# Reading a minibinder interface against Imm1, side chain by side chain

The target was the immunity protein Imm1 from Actinokineospora, or possibly one domain of it. Its binding site combined a largely hydrophobic helix and the loop after it with neighboring strands rich in charged residues.

Target sequence: MTYQRPRTGIIAVLDGREYPASVEGGQVTLTSPGDPVDPRFTRTAGGWEFVVTLDVLERLDEVTTRAEHLGHDCLVVGISPEGSAGLYYLGPDKTRAAADGFVQIDPGTWAKNTQVGDLTNFREHHADLLFPIWLNQAPSRS

The starting minibinder, 66 residues long: RSERMERIYEAVERLWAQLSPESQAFYQEGYDLLEELYEQDPSPEEEDYLEAFLEIVRNAVERDRQ

Structure prediction before any mutation:
Amino acid sequence: MTYQRPRTGIIAVLDGREYPASVEGGQVTLTSPGDPVDPRFTRTAGGWEFVVTLDVLERLDEVTTRAEHLGHDCLVVGISPEGSAGLYYLGPDKTRAAADGFVQIDPGTWAKNTQVGDLTNFREHHADLLFPIWLNQAPSRS
Amino acid sequence: RSERMERIYEAVERLWAQLSPESQAFYQEGYDLLEELYEQDPSPEEEDYLEAFLEIVRNAVERDRQ
């Protein structure tokens, strides 16, 4: 059995269509692996790109994949074709996480590798990026 | 205040009533800012900013319907 990679990254919606995206300096770069319907995309070495500002997007979401492991809420950061899953702990109780084999790899980041079969409650999580970016761009007032 | 700003405010009010309680809570800080700026007679730049909020709310209503 070959396992599929969990969906993760930034997704934009333009004119009712989803595109993988990246954000830098108030600009959003939409990508497409195949020839898109929208003629504003331009060919690049890796596919097709269209750079836009936030105001033309219907949505801009950060998508992550989450699951439970031993009752812990986790971020699934990757799944190998062989079914090895990389997890980051999302819960508040680091002592319990450590007891269950999560290891601190950076300040605030607790990780564990396990088999995908040890995971339950797989789901996508969508965080609205448009609103918080818009809110942070409020015009200056005293 | 401009006729444009009156239209933006009225449109947000209509759409706001259609949002789920969860969406209303999430976008509440933006709604409060709209109220504040609307009362302070917004500049053209502020009107552009608030029109973007109208679009955010419009899209959130559509998302709630799905």
């Amino acid at each position: 059995m070959t396992y599929q990679r969990p969906r993760t990254g930034i997704i934009a919606v333009l004119d009712g269509r989803e595109y993988p995206a990246s954000v830098e300096g108030g600009q959003v770069t939409l990508t497409s692996p195949g020839d898109p319907v929208d003629p504003r995309f331009t060919r690049t070495a890796g596919g097709w790109e269209f750079v836009v500002t936030l105001d033309v997007l219907e949505r801009l979401d950060e998508v992550t994949t989450r699951a439970e492991h031993l009752g812990h809420d986790c971020l699934v950061v990757g799944i190998s074709p062989e079914g090895s899953a990389g997890l980051y702990y999302l819960g508040p109780d680091k002592t319990r996480a450590a007891a269950d084999g999560f290891v601190q790899i950076d300040p605030g980041t607790w990780a564990k590798n396990t088999q995908v079969g040890d995971l339950t409650n797989f789901r996508e999580h969508h965080a609205d990026l448009l609103f918080p970016i818009w809110l942070n761009q409020a015009p200056s007032r005293s | 205040r401009s006729e444009r700003m009156e239209r933006i405010y009225e449109a947000v009010e209509r759409l706001w009533a259609q949002l789920s309680p969860e969406s209303q809570a999430f976008y509440q800080e933006g709604y409060d800012l709209l109220e504040e700026l609307y009362e302070q007679d917004p500049s053209p730049e502020e009107e552009d900013y608030l029109e973007a909020f109208l679009e955010i709310v419009r899209n959130a209503v559509e998302r709630d319907r799905q």

The binder met the site with its second and third helices. Each design made one or two replacements in the working design, meaning the best one so far. All structures and changes in binding were computed, not measured.

## Design 1: Y49F

Y49, in the binder's third helix, lay against target W134, Q137, A138 and P139 and hydrogen-bonded to the backbone of W134 and L135. Of the starting design and the Y49F variant, the better predicted binder was the variant, which became the working design.

F49 kept the same packing and a hydrogen bond from its own backbone to target W134. The hydroxyl's bonds were gone, so perhaps they had not repaid the cost of taking that group out of water.

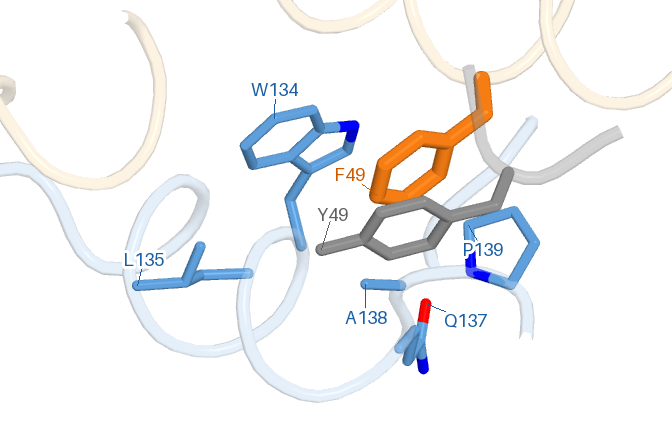
Y49F beside target W134, L135 and P139, with the old side chain gray, the new one orange and target residues blue. Only one of the repeated predictions is pictured each time, with dashes for its possible hydrogen bonds; the text goes by what most predictions agree on, which may be fewer bonds.

## Design 2: G30V and L33M

Let's talk about G30V and L33M, in the second helix. G30 grazed target F131, W134 and L135, while L33 grazed W134, L135 and A138. Together the replacements badly hurt predicted binding.

The variant had no reliable placement on the target. Valine may have crowded a gap suited to glycine, though the two effects could not be separated.

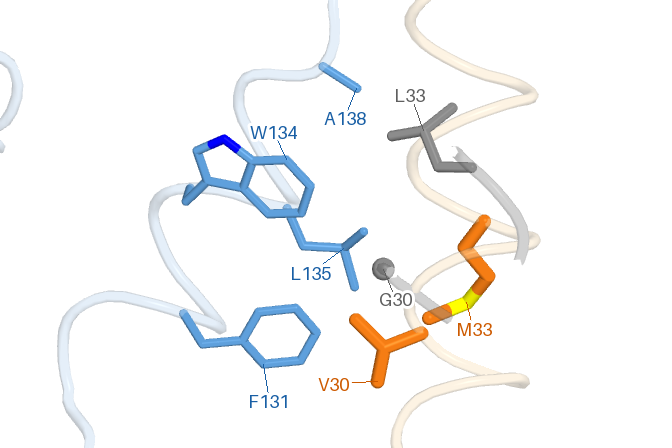
G30V and L33M laid onto the earlier pose, near target F131, W134, L135 and A138.

## Design 3: L33P and E46L

Binder L33 lightly touched the target's hydrophobic helix, and binder E46 rested on target P139. After L33P and E46L, the predicted affinity was far lower.

No convincing complex emerged. Proline could have disrupted the second helix, but the loss of charge at position 46 might also have contributed.

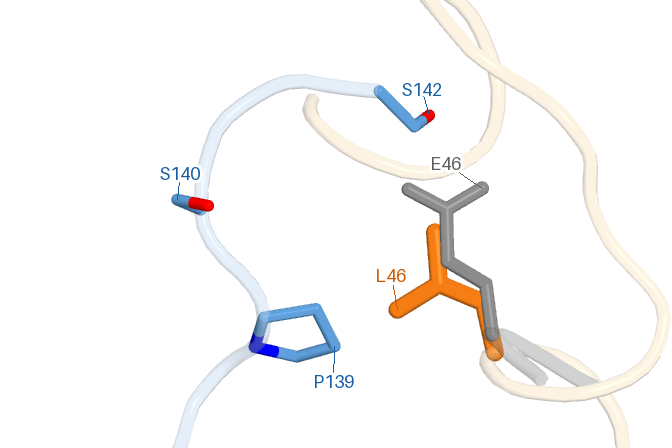
E46L laid onto the earlier pose, near target P139, S140 and S142.

## Design 4: N59E

Binder N59 hydrogen-bonded to the backbone of target E58 and leaned on target R59. Between the working design and the N59E variant, the predictions favored the working design by a wide margin.

The variant's position was uncertain. Asparagine's amide can donate a hydrogen bond to a backbone carbonyl and glutamate cannot, which may explain the loss.

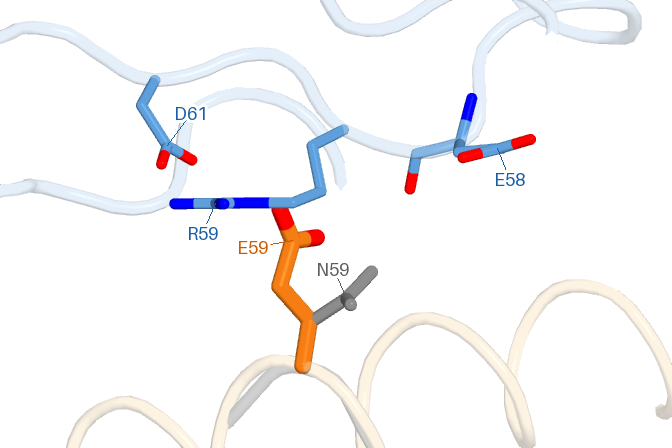
N59E laid onto the earlier pose, near target E58, R59 and D61.

## Design 5: F49E

Consider F49E, which put an acid in place of the ring lying against target W134, Q137, A138 and P139. It left predicted binding about the same, and F49 stayed.

E49 retained the backbone hydrogen bond to target W134 but packed only against P139, while binder F26 picked up target P132. The ring apparently was not essential.

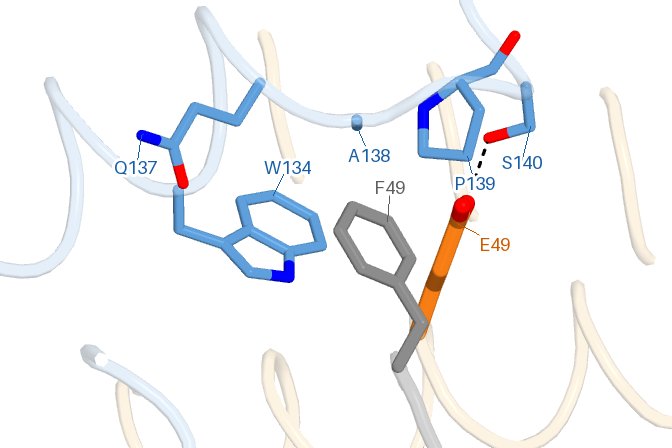
F49E beside target W134, Q137, A138 and P139.

## Design 6: R63Y

Binder R63, late in the third helix, formed salt bridges with target D61 and D128, close to the like charge of target R59. After R63Y, the computed affinity was much lower.

No dependable binding arrangement was found. A neutral ring cannot form salt bridges, so these target acids probably needed a positive partner.

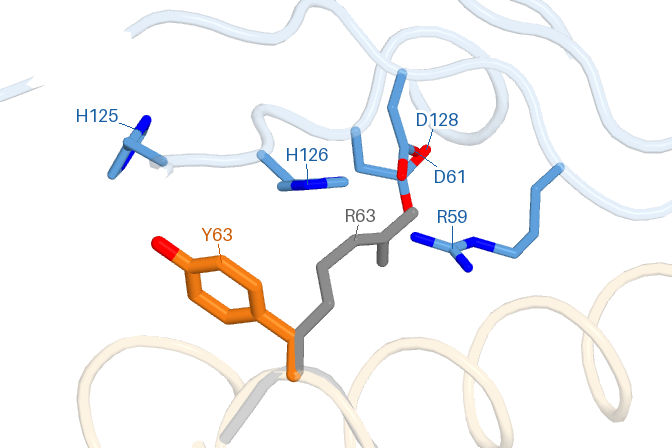
R63Y laid onto the earlier pose, near target R59, D61, H126 and D128.

## Design 7: E46Q

E46Q removed the charge from the binder residue resting on target P139. Of the working design and this variant, neither was the clearly better predicted binder, so E46 remained.

Q46 only brushed the proline. Neither the charge nor close contact seemed to matter much here.

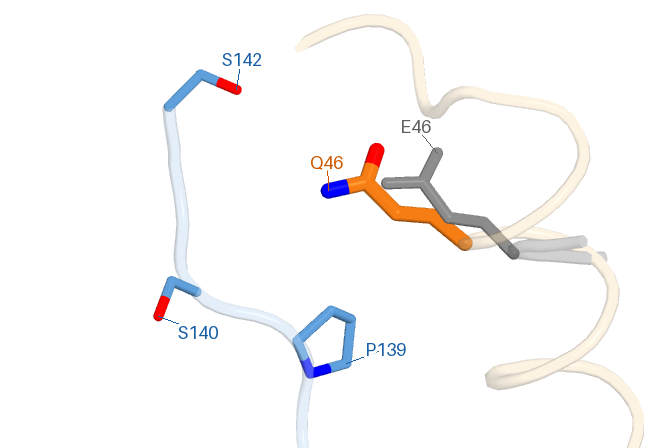
E46Q beside target P139, S140 and S142.

## Design 8: G30I

Now take G30I, which placed a branched side chain where glycine had skimmed target F131, W134 and L135. It severely hurt modelled binding.

The binder could not be placed with confidence. This time position 30 changed alone, suggesting that the missing side chain was what let the two proteins' helices approach closely.

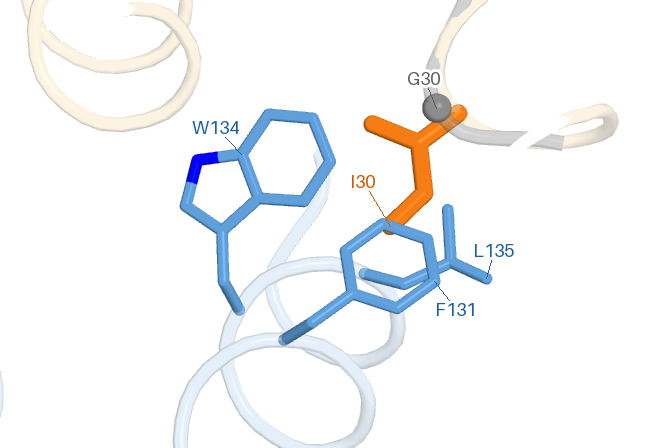
G30I laid onto the earlier pose, near target F131, W134 and L135.

## Design 9: Y27L and G30W

Binder Y27 hydrogen-bonded to target D128 and lay against both it and F131, with binder G30 one helical turn along. After Y27L and G30W, the expected affinity fell sharply.

There was no trustworthy complex to inspect. Leucine could not supply the hydrogen bond, and tryptophan probably overfilled the space at position 30. Either might have been enough.

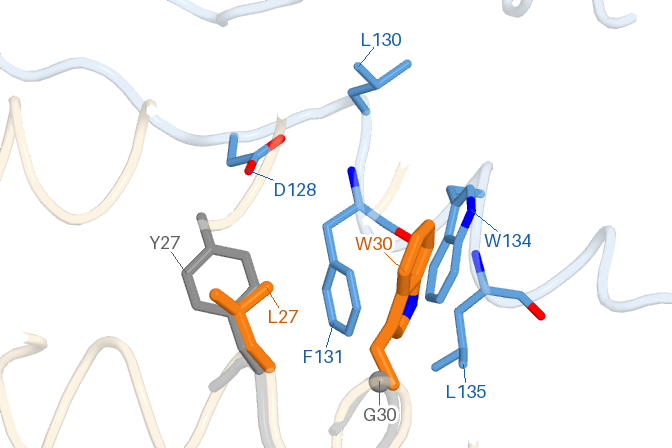
Y27L and G30W laid onto the earlier pose, near target D128, F131, W134 and L135.

## Design 10: E55R

Binder E55, in the third helix, had no lasting contact with the target. Of the working design and the E55R variant, the stronger predicted binder was the variant, and R55 was carried forward.

The arginine hydrogen-bonded to the backbone of target L54, D55 and L57. Carbonyls exposed at the end of a helix suit a positive donor, and reversing the charge near target D55 and E58 probably helped too.

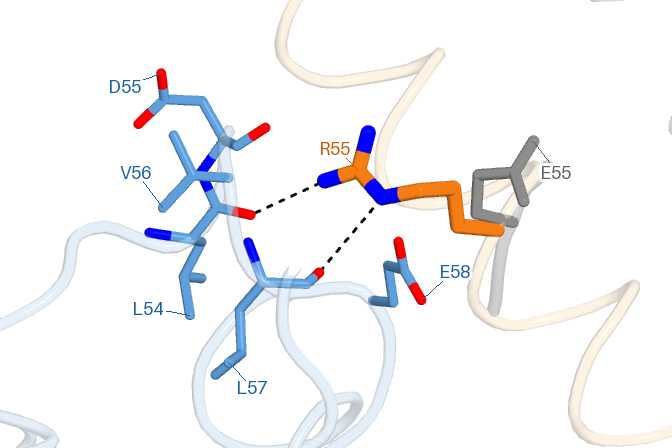
E55R beside target L54, D55, L57 and E58.

## Design 11: N59Y

Let's turn to N59Y, which replaced the small amide bonded to the backbone of target E58 with an aromatic ring. It greatly weakened predicted binding.

Y59 found no steady contact and the binder shifted. Binder R55 lost its bonds to target L54 and L57, and binder R63 lost its salt bridge to target D61. The ring was probably too large to sit where asparagine had.

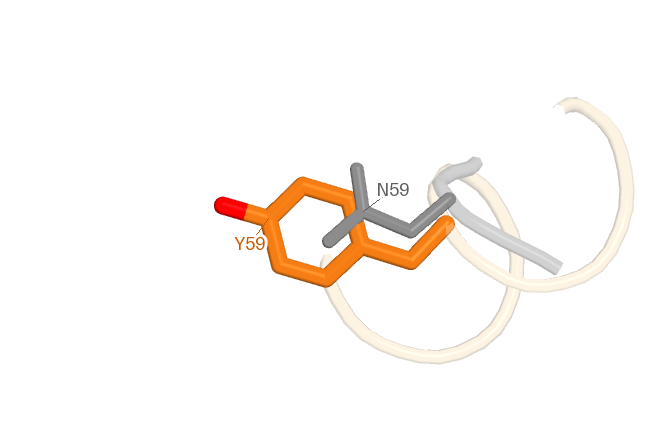
N59Y with the old binder laid onto the new pose and no target residue close enough to draw.

## Design 12: A52K

Binder A52, in the third helix, only just reached target W134. After A52K, the modelled affinity was about the same, and the lysine was not kept.

K52 lay against target W134 and D55 and formed a salt bridge with the latter. The cost of ordering and desolvating a flexible, charged side chain may have offset those contacts.

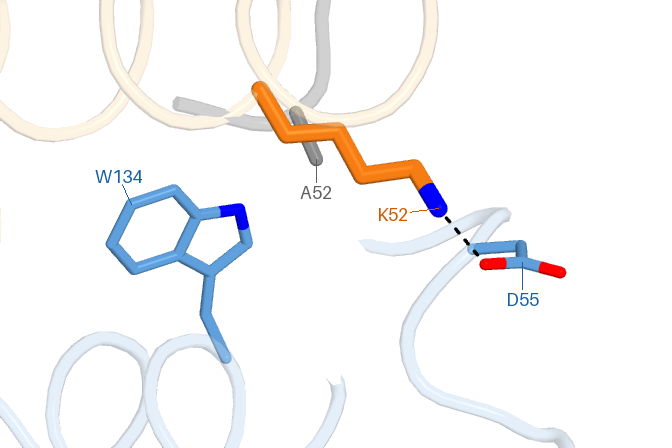
A52K beside target D55 and W134.

## Design 13: G30V and N59Y

Binder G30 sat at the edge of target F131 and W134, while binder N59 held the backbone of target E58. Of the working design and the variant with G30V and N59Y, the working design was predicted to bind far better.

The variant settled into no credible pose. N59Y had already been damaging alone, so valine's share was unclear.

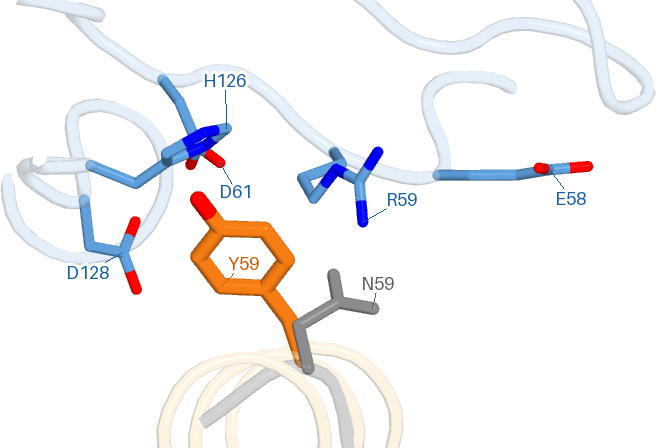
N59Y laid onto the earlier pose, near target E58, R59, D61 and D128.

## Design 14: I56P

Consider I56P, at a third-helix position nestled against target L130, F131 and W134. It made little difference to predicted binding, and I56 was retained.

P56 touched only target F131, and binder R55 lost its bonds to target L54 and L57 while gaining contact with E58. Proline also tends to strain helices. The contacts did not explain this tolerance.

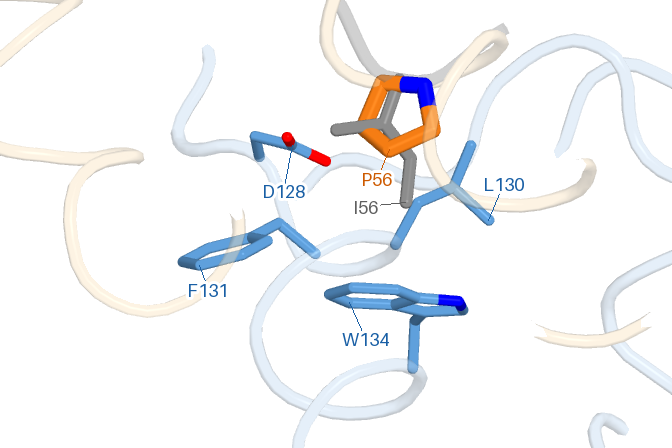
I56P beside target D128, L130, F131 and W134.

## Design 15: A52I and R63K

Binder A52 made glancing contact with target W134, and binder R63 paired with target D61 and D128. After A52I and R63K, the predicted affinity was higher, and both entered the working design.

I52 packed against target L54, D55 and W134, while K63 kept only the salt bridge to D61. Added hydrophobic contact was a plausible cause, but neither replacement was tested alone.

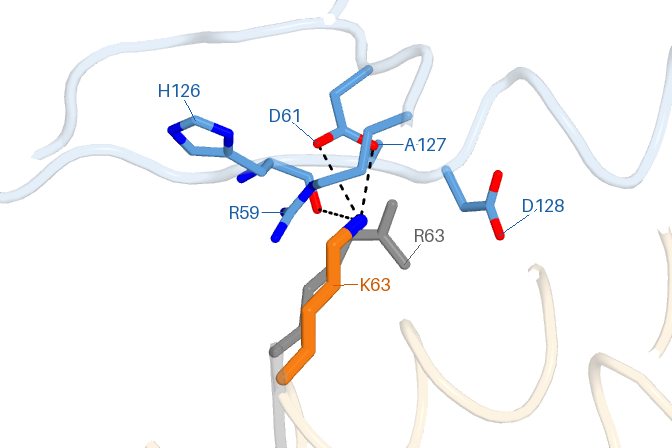
R63K beside target R59, D61, H126 and D128.

## Design 16: I52R and K63R

Binder I52 spanned target L54, D55 and W134, and binder K63 paired with target D61. Between the working design and the variant with I52R and K63R, the better computed binder was the working design.

R52 gained a hydrogen bond to target Q137 but lost contact with L54. R63 regained target D128, at the price of sitting near the positive target R59. Binder L33 also lost target W134, and binder R55 its bond to target L54. Poorer packing, repulsion or both could have been responsible.

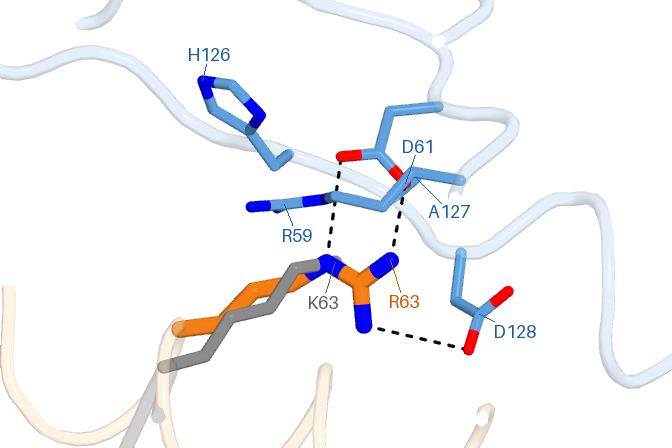
K63R beside target R59, D61, H126 and D128.

## Design 17: R55K

Let's look at R55K, which replaced the arginine bonded to the backbone of target L54, D55 and L57. It left expected binding essentially unchanged, so R55 stayed.

K55 bonded to the same three residues and rested against target L57 and E58. Either long, positive donor seemed able to do the job.

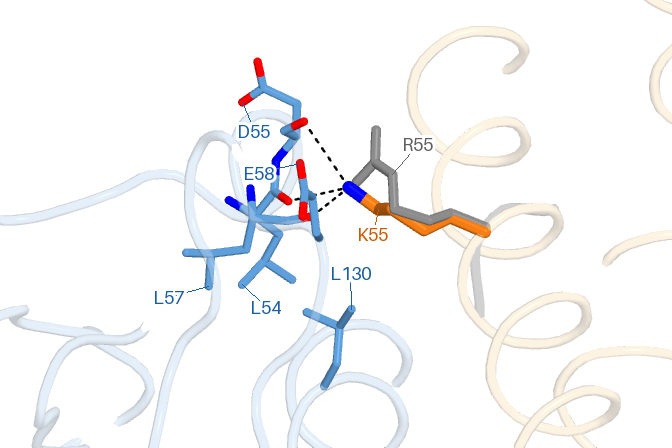
R55K beside target L54, D55, L57 and E58.

## Design 18: Y27E

Binder Y27 lay against target F131 and hydrogen-bonded to target D128. After Y27E, the predicted affinity was far lower.

No reliable pose remained. Glutamate removed both the ring and the hydrogen-bond donor, and its charge probably repelled target D128.

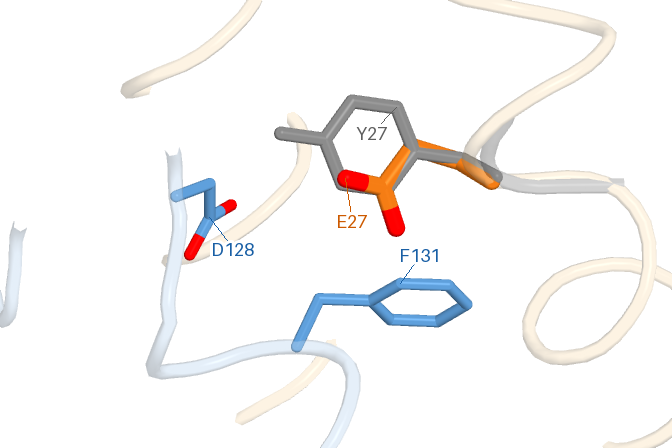
Y27E laid onto the earlier pose, near target D128 and F131.

## The resulting design and what Imm1 wants

The best overall was design 15, which carried Y49F, A52I, E55R and R63K. It was predicted to bind far better than the start, with a confidently modelled interface.

Its sequence: RSERMERIYEAVERLWAQLSPESQAFYQEGYDLLEELYEQDPSPEEEDFLEIFLRIVRNAVEKDRQ

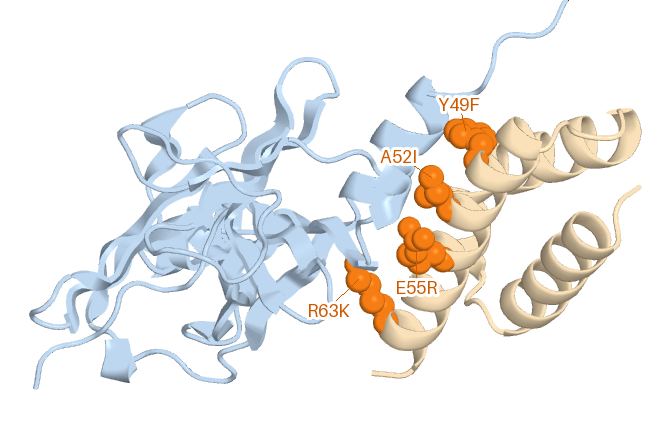
The whole final complex, with the target pale blue, the binder pale orange and the side chains that differ from the start as orange spheres.

The predictions favored a close, hydrophobic fit around target F131 and W134. On the binder's second helix, that meant glycine at 30 and a tyrosine at 27 that also reached target D128. Binder F26 and F53 lined this patch but were never varied. On the third helix, phenylalanine was preferred to tyrosine at 49, and isoleucine at 52 was favored in combination with lysine at 63.

Along the polar part of the site, the predictions favored arginine or lysine at binder position 55 and asparagine at 59, both bonding to target backbone, plus a positive side chain at 63 facing target D61. Binder positions 46, 49 and 56 each tolerated a replacement that reduced contact.

The changes to avoid, by these predictions, were bulk at 30, an acid at 27, glutamate or tyrosine at 59, and a neutral ring at 63. Extra contacts alone, even a new salt bridge, did not guarantee better predicted binding.